Scientist: Let's start with the target, a DUF4367 domain-containing protein from Paenibacillus, and the nanobody that is to bind it.
Target: MKKYILLILLVFAASGNTCSASPQVTEKILHETQVKFKPIYLEVPKTWKVVTKTYKTQYIISYFSSDDDFILGLVEQNSDNKKIDSSKSPTASTYTLNSITYHYYPYVGEAKGGALYWIDDGVYFDMDSHKLTKDEMINLAQTI
Starting nanobody: EVQLVESGGGLVQAGGSLRLSCVASGIEFDFFFHAWYRQPPGNERDWVATIVDEFKSYADSVKGRFTVSRDNAKNTLYLQMNSLEPEDTATYYCWDKINRIWGQGTLVTVSS

Computed backbone of the complex, before any changes:
Amino acid sequence: MKKYILLILLVFAASGNTCSASPQVTEKILHETQVKFKPIYLEVPKTWKVVTKTYKTQYIISYFSSDDDFILGLVEQNSDNKKIDSSKSPTASTYTLNSITYHYYPYVGEAKGGALYWIDDGVYFDMDSHKLTKDEMINLAQTI
Amino acid sequence: EVQLVESGGGLVQAGGSLRLSCVASGIEFDFFFHAWYRQPPGNERDWVATIVDEFKSYADSVKGRFTVSRDNAKNTLYLQMNSLEPEDTATYYCWDKINRIWGQGTLVTVSS
Repeated sequence: MKKYILLILLVFAASGNTCSASPQVTEKILHETQVKFKPIYLEVPKTWKVVTKTYKTQYIISYFSSDDDFILGLVEQNSDNKKIDSSKSPTASTYTLNSITYHYYPYVGEAKGGALYWIDDGVYFDMDSHKLTKDEMINLAQTI
Repeated sequence: EVQLVESGGGLVQAGGSLRLSCVASGIEFDFFFHAWYRQPPGNERDWVATIVDEFKSYADSVKGRFTVSRDNAKNTLYLQMNSLEPEDTATYYCWDKINRIWGQGTLVTVSS
């Protein structure tokens, strides 16, 4: 039987700095939080392979070519109070398509790729690729 | 508070080998989705290798020479670099997609 040893203290800031000085939270607790929606898959070529892992409150969905080359990763979680603010990144851009605003952060130095974030129907999405162009990533994001 | 700390960089002659480590300090990680990047001096950061669960993928320039692996019991991600070339000279960074964090980098210098 495999199970995650959960637990982590998170230091995370929504737009700045949040330090969480956790008390020690070292526990073999049964702290498994199920995601409250079913995983949502991109429409991809049939030859691609898909690996899905549930981790805490997230789905981590990874897509590979038929030759096992990594193509992209997609993280899905409830959008609970999340906001996407790309205005502080000088290279970020936004696109609004079909009433959804996509926030794109290009990887510096890459010929292709970046991170693409959006919120749709209460789900927060985080897509990464260094194989796909921005337009290819947005086109895939629209298949959801 | 979680940090990724790379180590194992240094000066090595062409043809040599190095093994880089990326250790998560603080609370236990699930090393599920990780990557190595490198930034050559005066150049932009470039992708090297990705490991997702048991799947591994490599940039064409390092295929057959570099191997990514991990040991979750030790909270450590590895990059084994063989047959090093001067063009491999860079600062190497590990990256964790789940937590969206980078390490501080470790410098590899390959002399001819």
Residues are numbered sequentially along each chain. How does this starting design sit?

Colleague: It lies mostly across strands of the target, with all three CDRs and some framework taking part. In CDR1, the binder's D30 forms a salt bridge with the target's K53, and F33 rests against F70 and G73. In CDR2, F55 covers V51 and F64, while T50 and V52 reach F70. In CDR3, K97 pairs with the acidic D126 and D128, R100 pairs with D126, and I98 nestles against Y55 and I60. The framework adds E44 near V108 and G109, and Y37 hydrogen-bonded to H130. One awkward spot is D46, close to the target's E110, which is also negative. The structures are modelled, and computation, not measurement, also judges whether a change strengthens, weakens or preserves binding.

Scientist: The first step pairs F32->T + W95->H. In the parent sequence, F32 lies against the target's K53 and W95 against D128. Is the pair expected to be affinity-enhancing or affinity-reducing?

Colleague: Expected to be reducing, so the parent sequence stays as it is. Neither T32 nor H95 has a reliable placement in the model, so there are no new contacts to read. Both replacements trade a large aromatic side chain for a smaller one, and lost contact surface may be the reason. The pair can't say which matters more.

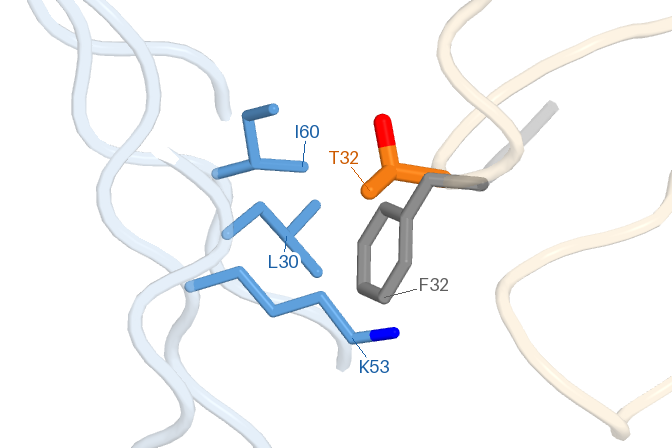
Close-up of F32->T, with the old side chain in gray, the new one in orange and the target's L30, K53 and I60 in blue. Throughout, dashed lines are the polar contacts of just the one model drawn; some don't hold up in repeat predictions, and the text doesn't count them.

Scientist: Next is S57->Y + K97->R. S57 touches D69 and F70 and hydrogen-bonds to the backbone of F70. K97 touches G73, V75 and D128 and forms salt bridges with D126 and D128. Does this bring about stronger binding than that of the parent sequence?

Colleague: No, predicted binding weakens, and the parent sequence is kept. Again the model doesn't place either new side chain dependably, so the contacts don't explain the result. Arginine keeps lysine's positive charge, whereas tyrosine is far bulkier than serine, so crowding at 57 is a possibility, but only that.

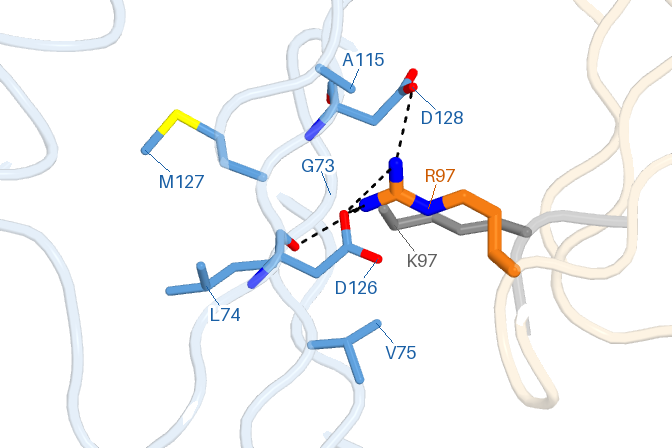
Close-up of K97->R, with the target's G73, L74, V75, A115, D126, M127 and D128.

Scientist: Then E28->D + R100->S. E28 has no lasting contact with the target, while R100 holds a salt bridge with D126. Does the pair leave binding unchanged?

Colleague: Yes, the prediction is essentially unchanged, and the parent sequence stays. D28 only grazes Y55, and S100 touches nothing consistently, so the salt bridge to D126 is gone. The binder also shifts: D46 now hydrogen-bonds to the backbone of E110 and W47 reaches A111, while V52 leaves F64. Those gains may offset the lost charge pair.

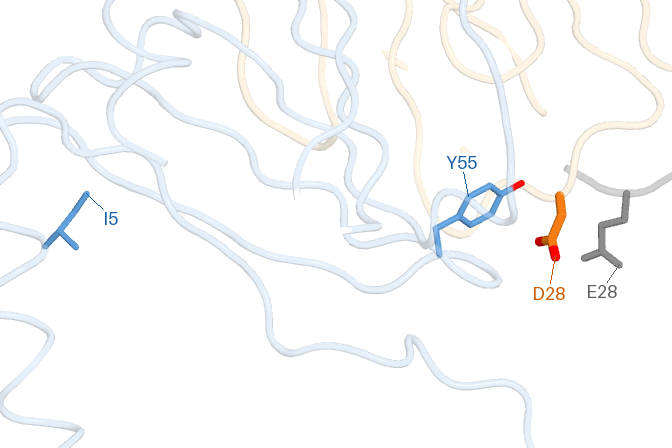
Close-up of E28->D, with the target's I5 and Y55.

Scientist: Position 100 again, now with R100->K alone. The arginine's contact is that salt bridge with D126. I wonder if you could help me understand the effect on how well the binder recognises the target.

Colleague: Recognition is predicted to improve, so the version with K100 becomes the parent sequence. K100 keeps the salt bridge with D126 and also lies along Y117. Nearby, A59 now meets E110 and the backbone of Y58 hydrogen-bonds to K131, although F55 loses V51 and S57 loses F70. A likely reason is that lysine preserves the positive charge while fitting beside Y117.

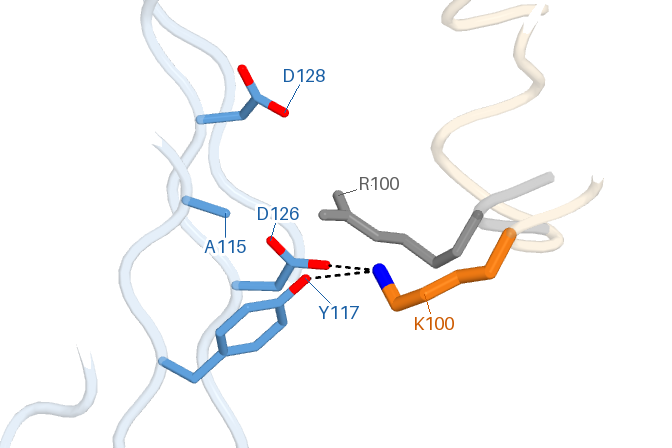
Close-up of R100->K, with the target's A115, Y117, D126 and D128.

Scientist: On to F33->Y. In this parent sequence, F33 rests against F70, G73 and D128. Is it a gain-of-affinity substitution?

Colleague: Yes, predicted affinity improves, and Y33 is carried forward. The tyrosine still covers F70 and G73, and it now hydrogen-bonds to D128. K97 gives up its salt bridge with D128 in this model but keeps D126. The probable benefit is that tyrosine keeps the aromatic ring and adds a hydroxyl group that suits a polar, acidic neighbour.

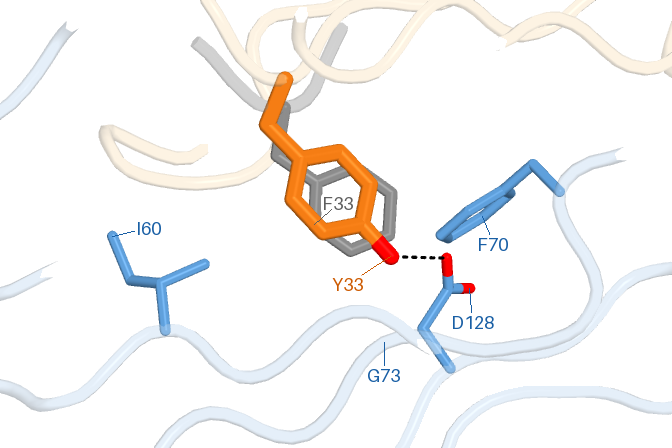
Close-up of F33->Y, with the target's I60, F70, G73 and D128.

Scientist: Now T50->S, where the threonine sits against F70. Is it expected to be affinity-enhancing or affinity-reducing?

Colleague: Expected to be reducing, so T50 remains in the parent sequence. S50 makes only faint contact with F70 and H130. Y33 loses G73, S57 loses F70, and the backbone pairing between K56 and F70 disappears, though V52 gains F64. Serine lacks threonine's methyl group, which probably leaves less to cover F70.

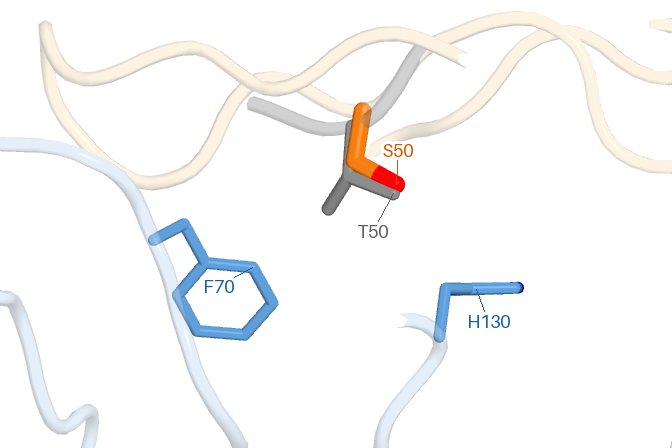
Close-up of T50->S, with the target's F70 and H130.

Scientist: The next step combines Y33->G + F55->W. Y33 covers F70 and G73 and hydrogen-bonds to D128; F55 touches F64 and D68. Does it bring about stronger binding than that of the parent sequence?

Colleague: No, binding is predicted to be far weaker, and the parent sequence stands. G33 touches nothing lastingly, while W55 keeps F64 and D68 and adds V51. The binder shifts, forming a salt bridge from D53 to K28 but losing W47's contact with K131 and the K56 backbone pairing with F70. Glycine has no side chain to replace tyrosine's contacts, which may well contribute, but the two replacements aren't separated.

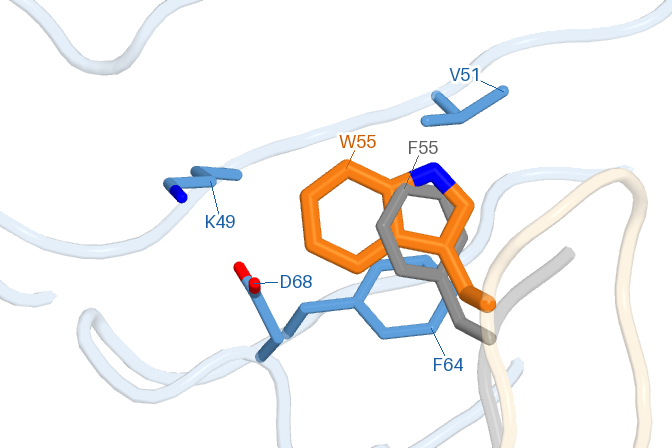
Close-up of F55->W, with the target's K49, V51, F64 and D68.

Scientist: What about A59->G? That alanine rests on E110. Does the replacement leave binding unchanged?

Colleague: No, predicted binding goes down, and A59 stays. G59 has no dependable contact with the target, and K100 loses its hydrogen bond to Y117. The change removes just one methyl group, so the likely cost is that small contact with E110, perhaps along with a looser backbone.

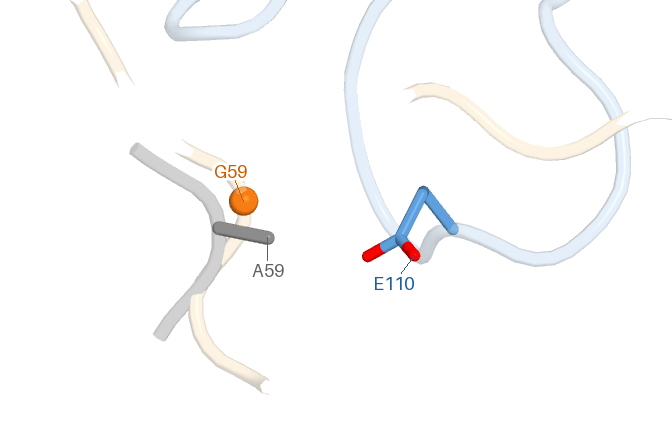
Close-up of A59->G, with the target's E110.

Scientist: Then F32->S + F55->I. In the current parent sequence, F32 has no lasting target contact, and F55 touches F64 and D68. How does the pair affect recognition of the target?

Colleague: Recognition is predicted to suffer badly, so neither replacement is kept. S32 still touches nothing lastingly, and I55 holds F64 but not D68. The binder moves: V52 swaps F70 for F64, and the backbone links from K56 to F70 and from Y58 to K131 are lost. That disruption probably matters, but the pair doesn't show which replacement causes it.

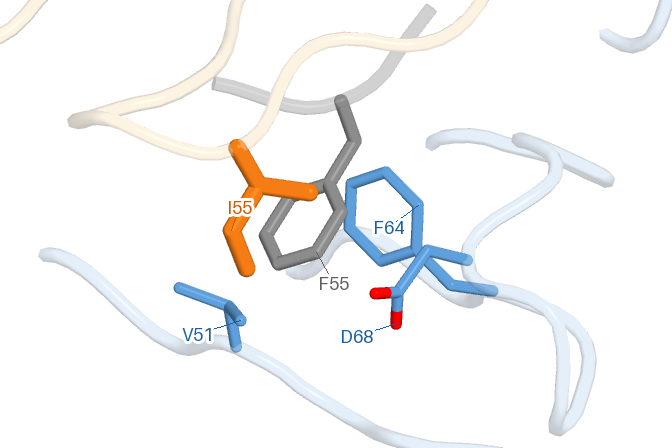
Close-up of F55->I, with the target's V51, F64 and D68.

Scientist: Back to position 100 with K100->V. The lysine hydrogen-bonds to Y117 and forms a salt bridge with D126. Is this a gain-of-affinity substitution?

Colleague: No, it is predicted to reduce affinity greatly, and K100 remains. V100 makes only slight contact with Y117 and D126. The binder shifts, and Y37 loses H130 while W47 loses K131. Valine can't pair with an acidic residue, which is a likely part of the cost. Still, S100 has no charge either and came out level in an earlier parent sequence, so charge may not be the whole story.

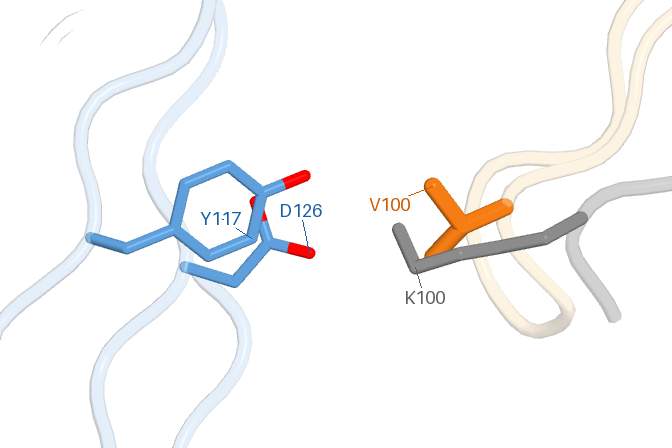
Close-up of K100->V, with the target's Y117 and D126.

Scientist: F32->I comes next, at a phenylalanine with no lasting contact. Is it expected to be affinity-enhancing or affinity-reducing?

Colleague: Expected to be neither, so the parent sequence is unchanged. I32 does settle against Y55 and I60, but Y33 loses its contact with G73. The new greasy contact may simply be cancelled by that loss.

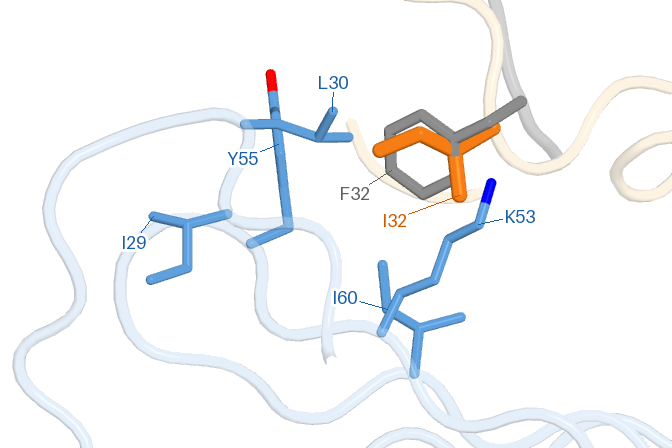
Close-up of F32->I, with the target's I29, L30, K53, Y55 and I60.

Scientist: And V52->R, where the valine sits against F70? Does it bring about stronger binding than that of the parent sequence?

Colleague: No, predicted binding is far weaker, and V52 stays. R52 hydrogen-bonds to S62 and still touches F70, but the binder shifts. Y33 loses both F70 and G73, and Y37 loses H130. A long, charged side chain probably can't fit where a compact, greasy one sat without disturbing its neighbours.

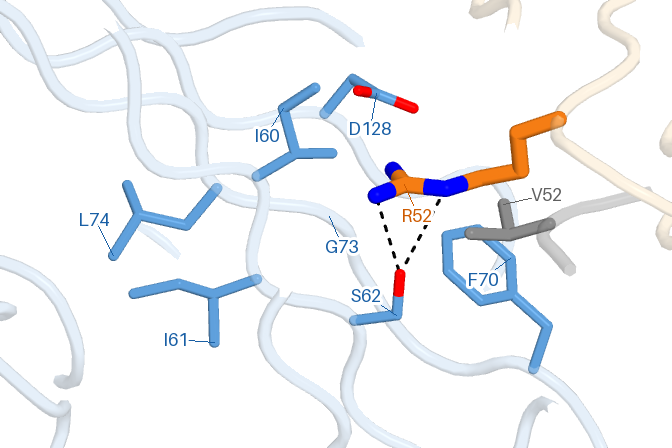
Close-up of V52->R, with the target's I60, I61, S62, F70, G73, L74 and D128.

Scientist: The next step is F55->G + K97->R. F55 touches F64 and D68; K97 has a salt bridge with D126 and rests against D128. Does the pair leave binding unchanged?

Colleague: No, predicted binding goes up, and both replacements enter the parent sequence. G55 only skims F64, D68 and F70, while R97 forms salt bridges with both D126 and D128. W47 loses K131, D53 loses K53 and S57 loses F70. The double charge pairing is a plausible source of the gain, but the replacements arrive together, and R97 was also in the weaker pair with Y57.

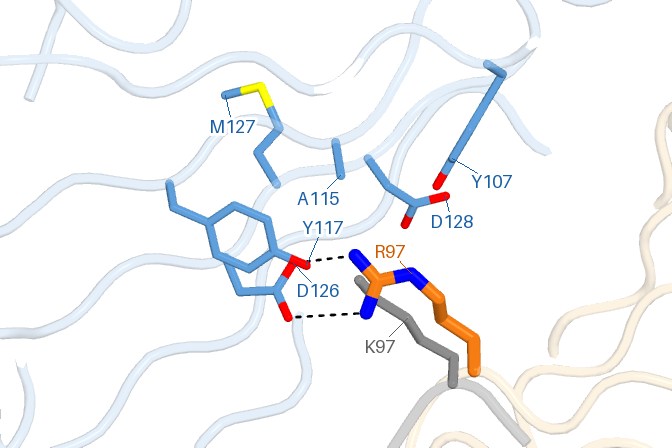
Close-up of K97->R, with the target's Y107, A115, Y117, D126, M127 and D128.

Scientist: That makes R97->M a useful question, since R97 now pairs with D126 and D128. How does the replacement affect recognition?

Colleague: Recognition is predicted to suffer badly, so R97 stays. M97 touches D128 and H130 but has no charge to offer. Y33 turns from D128 to hydrogen-bond with S62 and the backbone of I61. Losing the positive charge beside two aspartates is the likely reason.

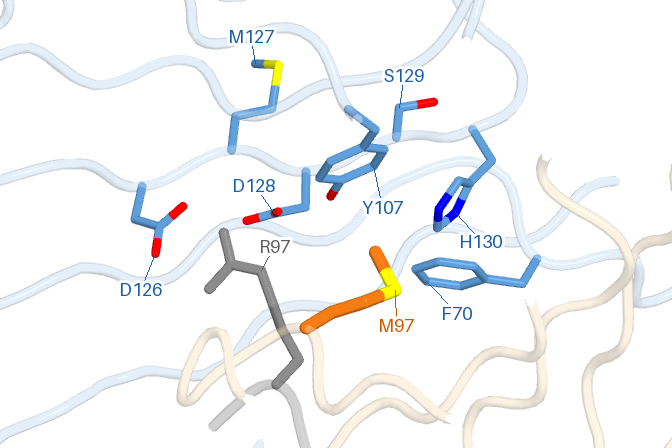
Close-up of R97->M, with the target's F70, Y107, D126, M127, D128, S129 and H130.

Scientist: Now E28->D + F31->G. E28 has no lasting contact, and F31 rests against K53. Is the pair a gain-of-affinity change?

Colleague: No, predicted affinity is unchanged, and the parent sequence is kept. D28 just brushes H31. G31 hydrogen-bonds to K53 through its backbone, while D30 loses its own backbone bond to K53 and F32 picks up Y55. Contact with K53 seems to be exchanged rather than lost.

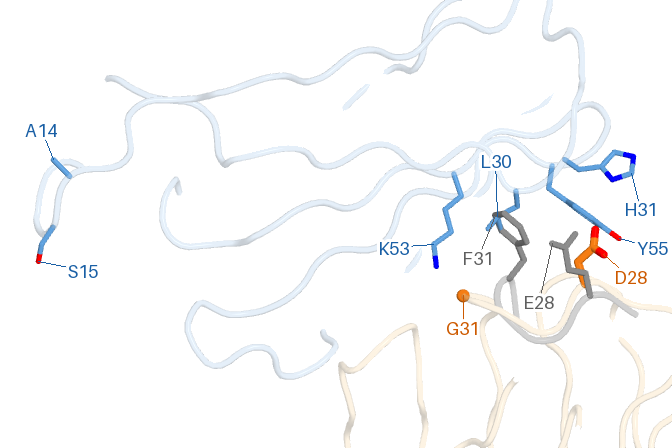
Close-up of F31->G and E28->D, with the target's A14, S15, L30, H31, K53 and Y55.

Scientist: Then R97->L, at the same arginine with its two salt bridges. Is it expected to be affinity-enhancing or affinity-reducing?

Colleague: Expected to be reducing, and R97 is retained. L97 still rests against D128, but both salt bridges vanish, as does Y33's hydrogen bond to D128. F31 and F32 gain contacts with K28 and Y55, apparently without making up the difference. As with methionine, the missing charge is the likely reason.

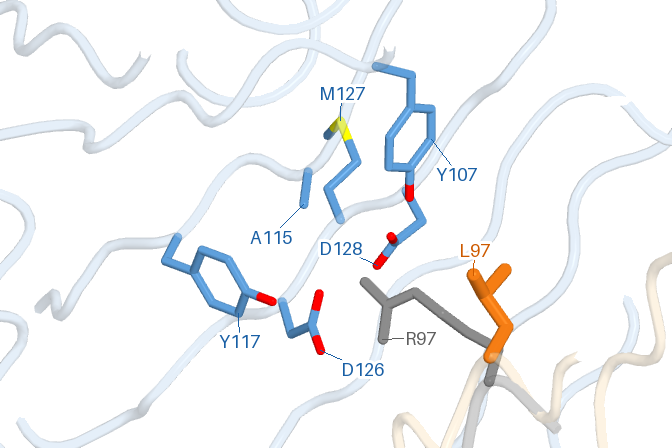
Close-up of R97->L, with the target's Y107, A115, Y117, D126, M127 and D128.

Scientist: So which design comes out best overall?

Colleague: The parent sequence as it now stands, with F33->Y, F55->G, K97->R and R100->K relative to the start. It is predicted to bind far better than the starting design, though whether it really binds is unknown.
Best design: EVQLVESGGGLVQAGGSLRLSCVASGIEFDFFYHAWYRQPPGNERDWVATIVDEGKSYADSVKGRFTVSRDNAKNTLYLQMNSLEPEDTATYYCWDRINKIWGQGTLVTVSS

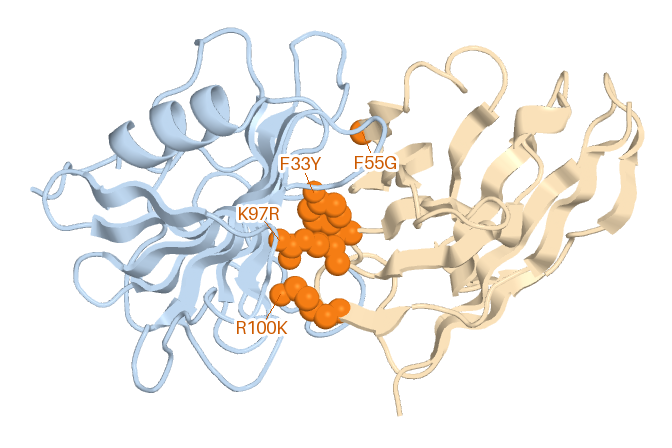
The whole final complex, with the target in pale blue, the binder in pale orange and the side chains that differ from the start as orange spheres.

Scientist: What does this target want from a binder, then?

Colleague: The predictions favor positive charge in CDR3 facing D126 and D128. At 97, lysine and arginine both pair there, and uncharged methionine and leucine both lose. At 100, lysine is favored over arginine and valine is poor, though serine's level result, in a pair, leaves some doubt about how essential that charge is.

At 33, tyrosine is favored: an aromatic ring for F70 plus a hydrogen bond to D128. Around F70 and E110, small details count. Threonine is favored over serine at 50, alanine over glycine at 59, and compact, greasy valine over arginine at 52.

Position 55 is less certain. Glycine appears in a winning pair, tryptophan and isoleucine in losing ones, so none is judged alone. At 32, isoleucine is tolerated, while threonine and serine appear only in losing pairs. Positions 28 and 31 look forgiving, though the evidence there comes from pairs. What to avoid, on these predictions, is an uncharged, greasy side chain at 97 or 100, or a long, charged one at 52.